Researcher: The target is hypersensitive response-inducing protein from Xylariales: MKFFTAITLAASASAATLERKQEPSKAISEFKAACIPHSVRCQYSFTISSGGLPGSHCSAEALGGGNLPAIGDGKCEDNSAYTWGIVSTMQDGGMRFGVTYPLNSRSNITYCHQLPASDFVVDDNGSVQTQRYAGPTEFEIKWADC

The starting antibody Fv, numbered sequentially along each chain, heavy (HC) and light (LC): VH: QVQLQESGPGLVAPSQSLSITCTVSGFLAQDYTLNWVRQPPGKGLEWLGMINFLGDTSYNSALKSRLSISKDNSKSQVFLKMNSLHTDDTARYYCARSYNRTLAYWGQGTTLTVSS VL: DIVLTQSPASLSASVGETVTITCRASGNIFDRLAWYQQKQGKSPQLLVYSTSKLVDGVPSRFSGSGSGTQYSLKINSLQPEDFGSYYCQHNYGDKWTFGGGTKLEIK

Modeller: All structures and binding effects here are predictions from modelled interfaces, not measurements.

Researcher: The first trial mutates HC tyrosine 99 to aspartate and LC arginine 32 to phenylalanine. What do you anticipate?

Modeller: A predicted improvement, making this the current lead. LC Arg32 formed a salt bridge with target Glu23 and packed against Trp143. Phe32 gives up the bridge but rests against Glu23, Pro24 and Trp143, a patch that plausibly suits an aromatic ring. HC 99 makes no steady contact either way, though it may still contribute.

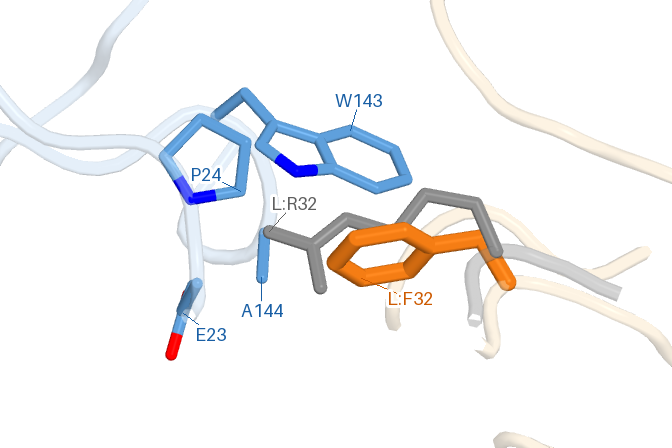
LC arginine 32 (gray) to phenylalanine (orange), with target Glu23, Pro24, Trp143 and Ala144 (blue). Throughout, dashed lines are the polar contacts of just the one model drawn; the description keeps to bonds found in a majority of the models.

Researcher: Is HC aspartate 31 to phenylalanine with LC glycine 93 to leucine worth pursuing?

Modeller: No, predicted binding is far worse. HC Asp31 hydrogen-bonded to target Met90, Gln91 and Arg96, while LC Gly93 only grazed the surface. The variant has no reliable placement, so the cause is unclear.

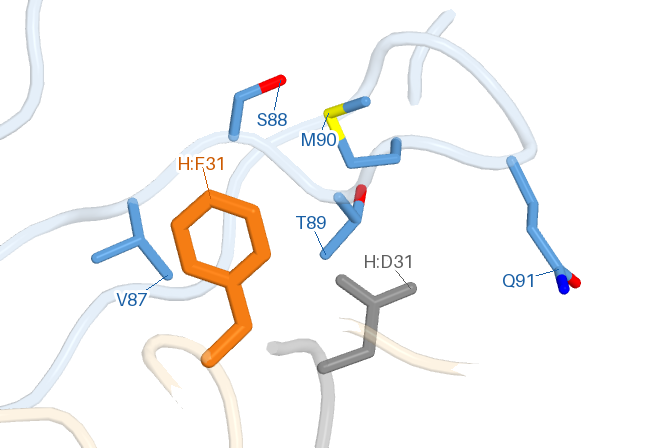
HC aspartate 31 to phenylalanine, with target Val87 through Gln91.

Researcher: Would those two mutations plus LC phenylalanine 30 to arginine bind worse than the current lead?

Modeller: Yes, far worse in the prediction. LC Phe30 had no steady contact, and arginine there does not restore a credible complex.

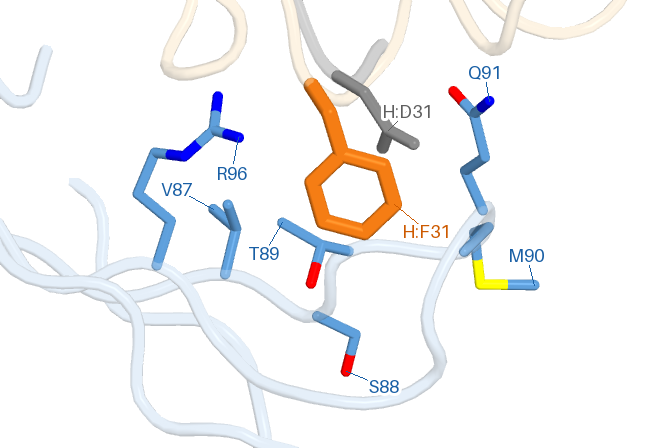
HC aspartate 31 to phenylalanine, overlaid on the earlier pose, with target Val87 through Gln91 and Arg96.

Researcher: Is binding preserved with LC aspartate 31 to glutamate and LC aspartate 94 to tryptophan?

Modeller: No, predicted binding drops sharply, with no dependable pose. LC Asp31 had no lasting contact, but Asp94 lay against target Ser107 and Asn108, hydrogen-bonding to the latter's backbone. Tryptophan may be too bulky there.

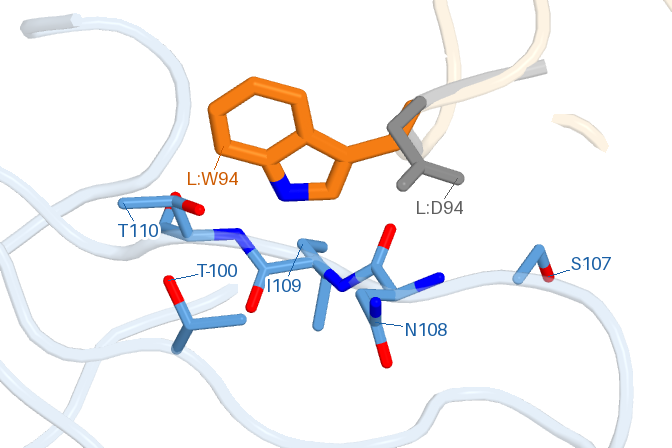
LC aspartate 94 to tryptophan, overlaid on the earlier pose, with target Ser107 through Thr110.

Researcher: True or false: HC leucine 28 to serine, glutamine 30 to threonine and aspartate 56 to threonine would favor binding.

Modeller: True, as predicted, and this becomes the current lead. HC Ser28 keeps leucine's contact with target Met90. HC 30 shifts from brushing target Ser88 and Met90 to brushing Val87 and Ser88, and HC 56 loses a faint touch on target Gly72. These small differences don't explain the gain.

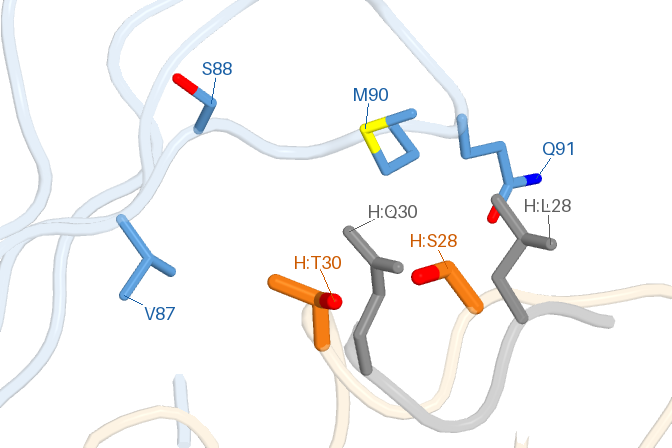
HC leucine 28 to serine and glutamine 30 to threonine, with target Val87, Ser88, Met90 and Gln91.

Researcher: What would you expect from HC phenylalanine 53 to histidine, leucine 54 to asparagine and arginine 101 to glutamate?

Modeller: A large predicted decline, with no trustworthy pose. HC Phe53 covered target Val87, Arg96, Phe97 and Cys112; HC Leu54 covered target Gly85, Ile86 and Gly98; HC Arg101 met target Trp143 and Cys146. Making the first two polar and reversing the third's charge probably undermines both patches.

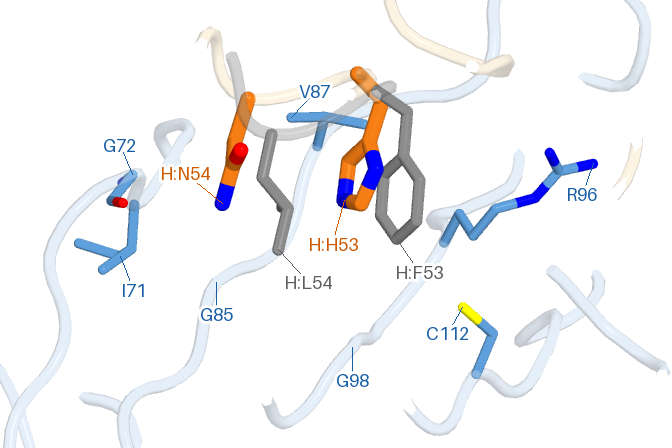
HC phenylalanine 53 to histidine and leucine 54 to asparagine, overlaid on the earlier pose, with target Gly85, Val87, Arg96 and Cys112.

Researcher: Is HC asparagine 100 to lysine with LC glycine 93 to leucine worth pursuing?

Modeller: Yes, it is predicted to bind better and becomes the current lead. Where glycine skimmed the surface, LC Leu93 packs against target Gln22, Ile109 and Trp143, plausibly filling a gap. HC 100 loses weak contacts with target Ala144 and Cys146. Elsewhere, HC Asn52 gains a hydrogen bond to target Thr110, and HC Arg101 one to Trp143's backbone.

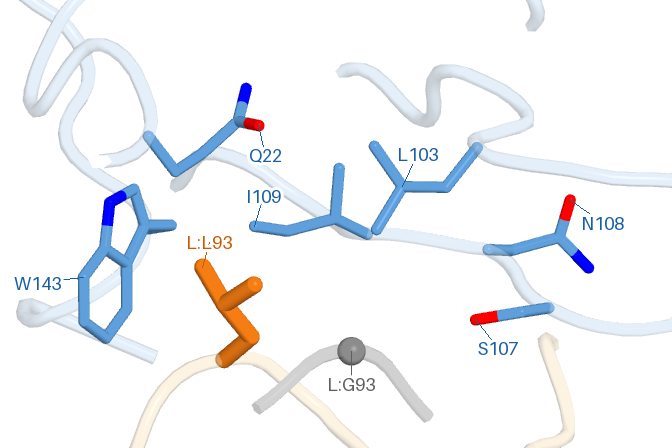
LC glycine 93 to leucine, with target Gln22, Leu103, Ile109 and Trp143.

Researcher: Will HC aspartate 31 to phenylalanine, HC threonine 102 to arginine and LC valine 55 to alanine bind worse?

Modeller: No, better in the prediction, so the current lead takes all three. HC Phe31 trades hydrogen bonds to the target's Met90 and Gln91 backbone for broader packing along Val87 to Met90, keeping its backbone bond to Arg96. The other two positions make no steady contact. HC Phe31 and LC Leu93 fared badly together earlier, so their effect seems to depend on the surrounding sequence.

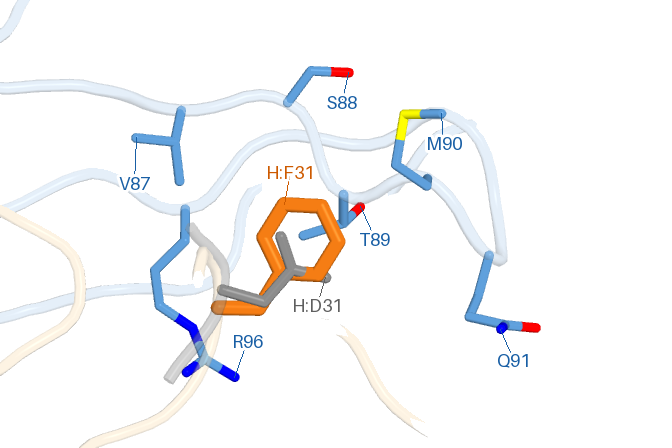
HC aspartate 31 to phenylalanine, with target Val87 through Gln91 and Arg96.

Researcher: Is binding preserved with HC leucine 54 to lysine and arginine 101 to tyrosine?

Modeller: No, it is predicted to be much reduced, and the placement is uncertain. HC Leu54 lay over target Gly85 and Gly98, a surface that may bury a charge poorly. HC Arg101 packed against target Trp143 and Ala144 and bonded to Trp143's backbone, which tyrosine may not reproduce.

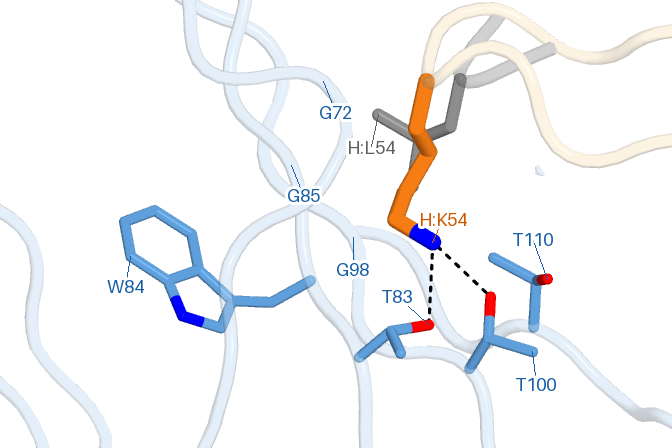
HC leucine 54 to lysine, with target Gly85, Gly98, Thr100 and Thr110.

Researcher: True or false: HC phenylalanine 31 to tyrosine, HC arginine 101 to asparagine and LC phenylalanine 32 to leucine would favor binding.

Modeller: False; the prediction strongly disfavors it. HC Tyr31 keeps the packing but loses the bond to target Arg96. The shorter HC Asn101 reaches target Ala144 but not Trp143. LC Leu32 retains its partners, while LC Leu93 loses target Gln22 and Trp143. A looser hold on that tryptophan may be the cost.

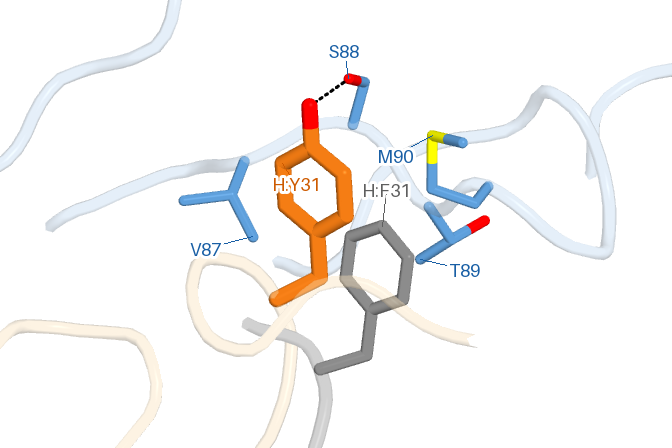
HC phenylalanine 31 to tyrosine, with target Val87 through Met90.

Researcher: What about HC lysine 100 to valine, LC asparagine 28 to lysine and LC phenylalanine 32 to glutamine?

Modeller: A predicted decline. HC Val100 touches target Asp145 as lysine did, but without the complementary charge. LC Gln32 keeps target Trp143 and loses Ala144. A new backbone hydrogen bond from LC Lys28 to target Glu19 apparently doesn't compensate.

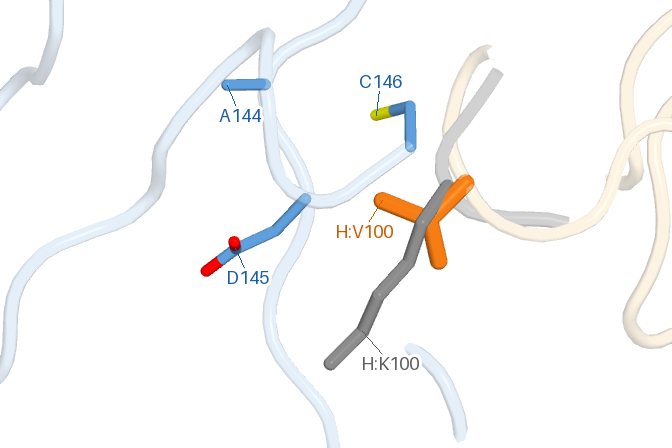
HC lysine 100 to valine, with target Ala144, Asp145 and Cys146.

Researcher: Is HC phenylalanine 53 to glutamate with LC leucine 93 to tyrosine worth pursuing?

Modeller: No, predicted binding is far weaker, without a convincing pose. Glutamate puts a charge where HC Phe53 covered a largely nonpolar patch, and tyrosine may overfill LC Leu93's space among target Gln22, Leu103 and Trp143.

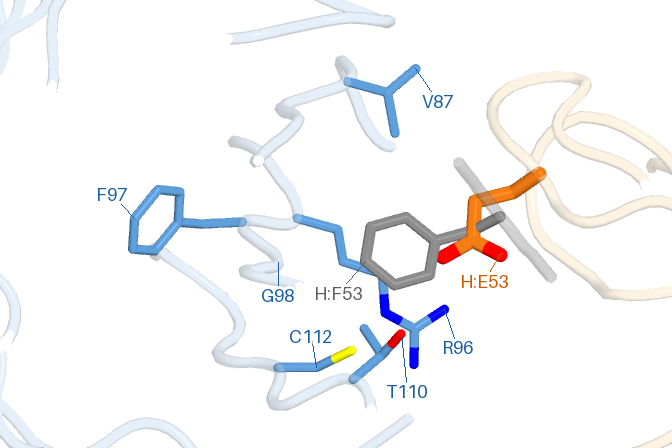
HC phenylalanine 53 to glutamate, with target Val87, Arg96, Phe97 and Cys112.

Researcher: Will HC phenylalanine 31 to tryptophan and threonine 33 to alanine bind worse?

Modeller: No, about equally in the prediction, so the current lead stays. HC Trp31 keeps target Thr89 and the Arg96 bond, exchanging Val87, Ser88 and Met90 for packing against Arg96 and Gln114, perhaps an even trade. HC Ala33 loses only a marginal contact with target Cys146.

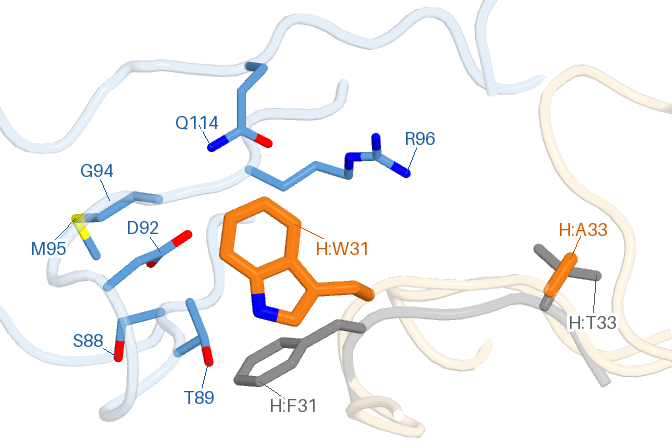
HC phenylalanine 31 to tryptophan and threonine 33 to alanine, with target Ser88, Thr89, Arg96 and Gln114.

Researcher: Is binding preserved with HC threonine 33 to alanine, HC arginine 101 to aspartate and LC phenylalanine 30 to leucine?

Modeller: No, predicted binding falls steeply. HC Asp101 loses arginine's hold on target Trp143 and Ala144, and the antibody shifts. The other two positions had only glancing contacts, so removing the long, positive side chain is the likeliest cause.

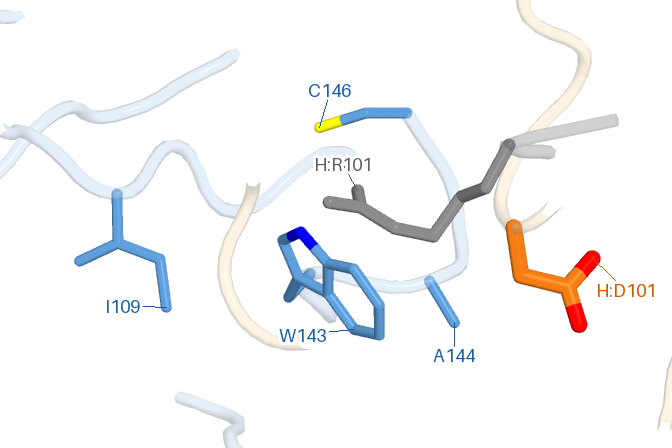
HC arginine 101 to aspartate, with target Ile109, Trp143, Ala144 and Cys146.

Researcher: True or false: HC threonine 33 to alanine, LC phenylalanine 32 to leucine and LC aspartate 94 to threonine would favor binding.

Modeller: False; predicted binding is far worse. LC Thr94 packs against target Leu103 and Ile109 instead of hydrogen-bonding to Ser107 and Asn108, and LC Leu32 loses target Ala144. Both may matter more than HC Ala33, which again makes no steady contact.

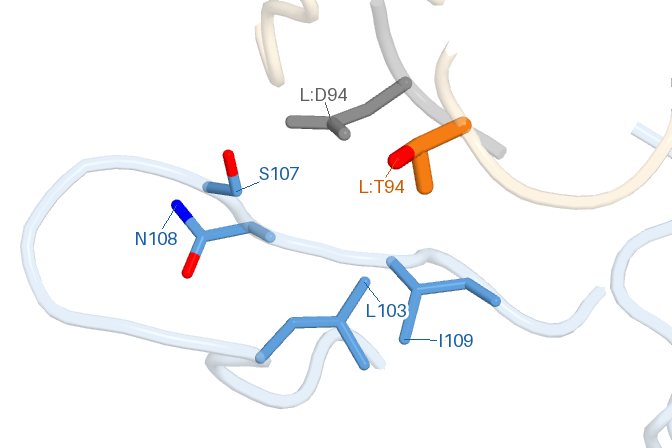
LC aspartate 94 to threonine, with target Leu103, Ser107, Asn108 and Ile109.

Researcher: What do you anticipate from HC asparagine 52 to leucine, HC phenylalanine 53 to histidine and LC phenylalanine 30 to methionine?

Modeller: A large predicted decline, with no reliable complex. Leucine's side chain cannot replace HC Asn52's hydrogen bond to target Thr110, and histidine is smaller and more polar than HC Phe53. LC Phe30 only brushed target Glu19.

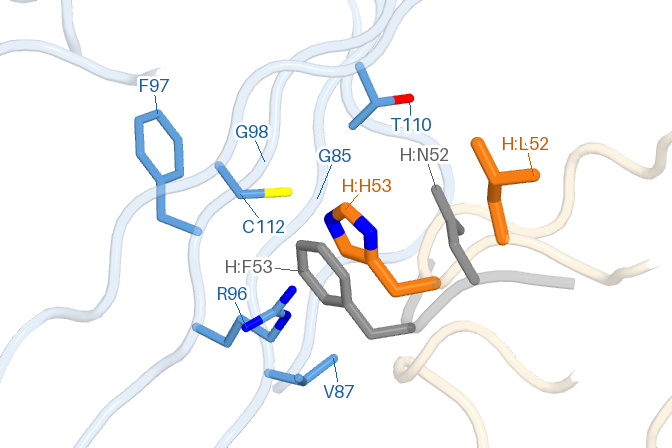
HC phenylalanine 53 to histidine and asparagine 52 to leucine, with target Val87, Phe97, Thr110 and Cys112.

Researcher: Is HC phenylalanine 53 to glutamine with LC leucine 93 to valine worth pursuing?

Modeller: No, it is predicted to bind worse. The pose shifts: HC Gln53 keeps target Arg96 but leaves the nonpolar patch for Asp145 and Cys146. The shorter LC Val93 meets target Ser107 and Ile109 instead of Gln22, Leu103 and Trp143.

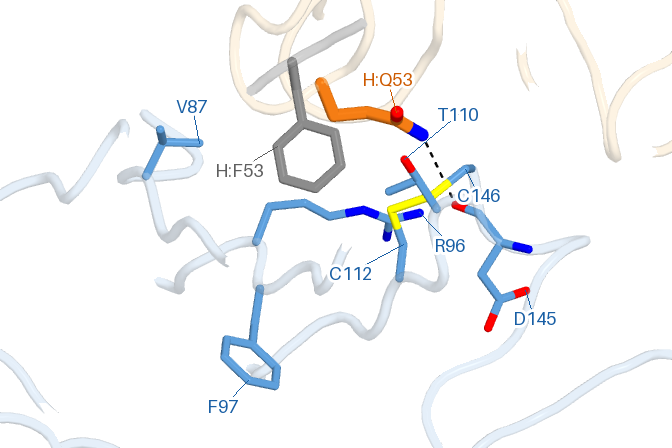
HC phenylalanine 53 to glutamine, with target Val87, Arg96, Phe97, Asp145 and Cys146.

Researcher: Which design is best overall?

Modeller: The eighth trial's, carrying the mutations from the first, fifth and seventh too. It has a confidently modelled interface and far better predicted binding than the start: VH: QVQLQESGPGLVAPSQSLSITCTVSGFSATFYTLNWVRQPPGKGLEWLGMINFLGTTSYNSALKSRLSISKDNSKSQVFLKMNSLHTDDTARYYCARSDKRRLAYWGQGTTLTVSS VL: DIVLTQSPASLSASVGETVTITCRASGNIFDFLAWYQQKQGKSPQLLVYSTSKLADGVPSRFSGSGSGTQYSLKINSLQPEDFGSYYCQHNYLDKWTFGGGTKLEIK

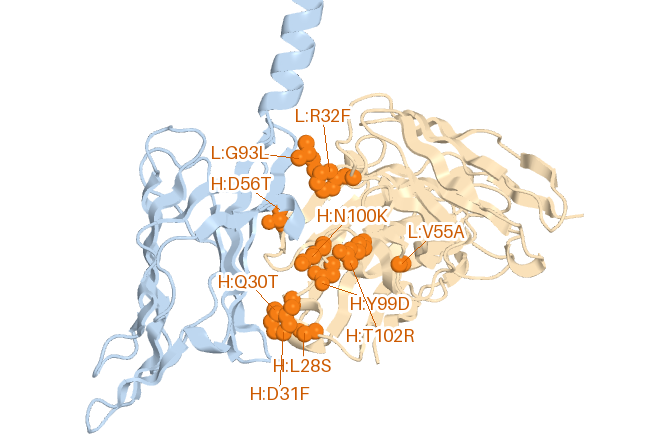
The final complex, target pale blue and binder pale orange, with mutated side chains as orange spheres.

Researcher: What does this target want from a binder?

Modeller: The predictions favor covering three areas. The target's strands around Val87 and Arg96 suit phenylalanine at HC 53, phenylalanine or tryptophan at HC 31 and leucine at HC 54, with HC Asn52 bonding to target Thr110. Target Trp143 and Ala144 suit HC Arg101, an aromatic LC 32 and a medium-sized hydrophobic LC Leu93, with HC Lys100 beside target Asp145. Target Ser107 and Asn108 suit the small, hydrogen-bonding LC Asp94.

They disfavor polar or charged side chains at HC 53 and 54, resizing LC 93, and replacing HC Arg101, LC Phe32 or LC Asp94. Every trial combined mutations, so each preference remains an inference.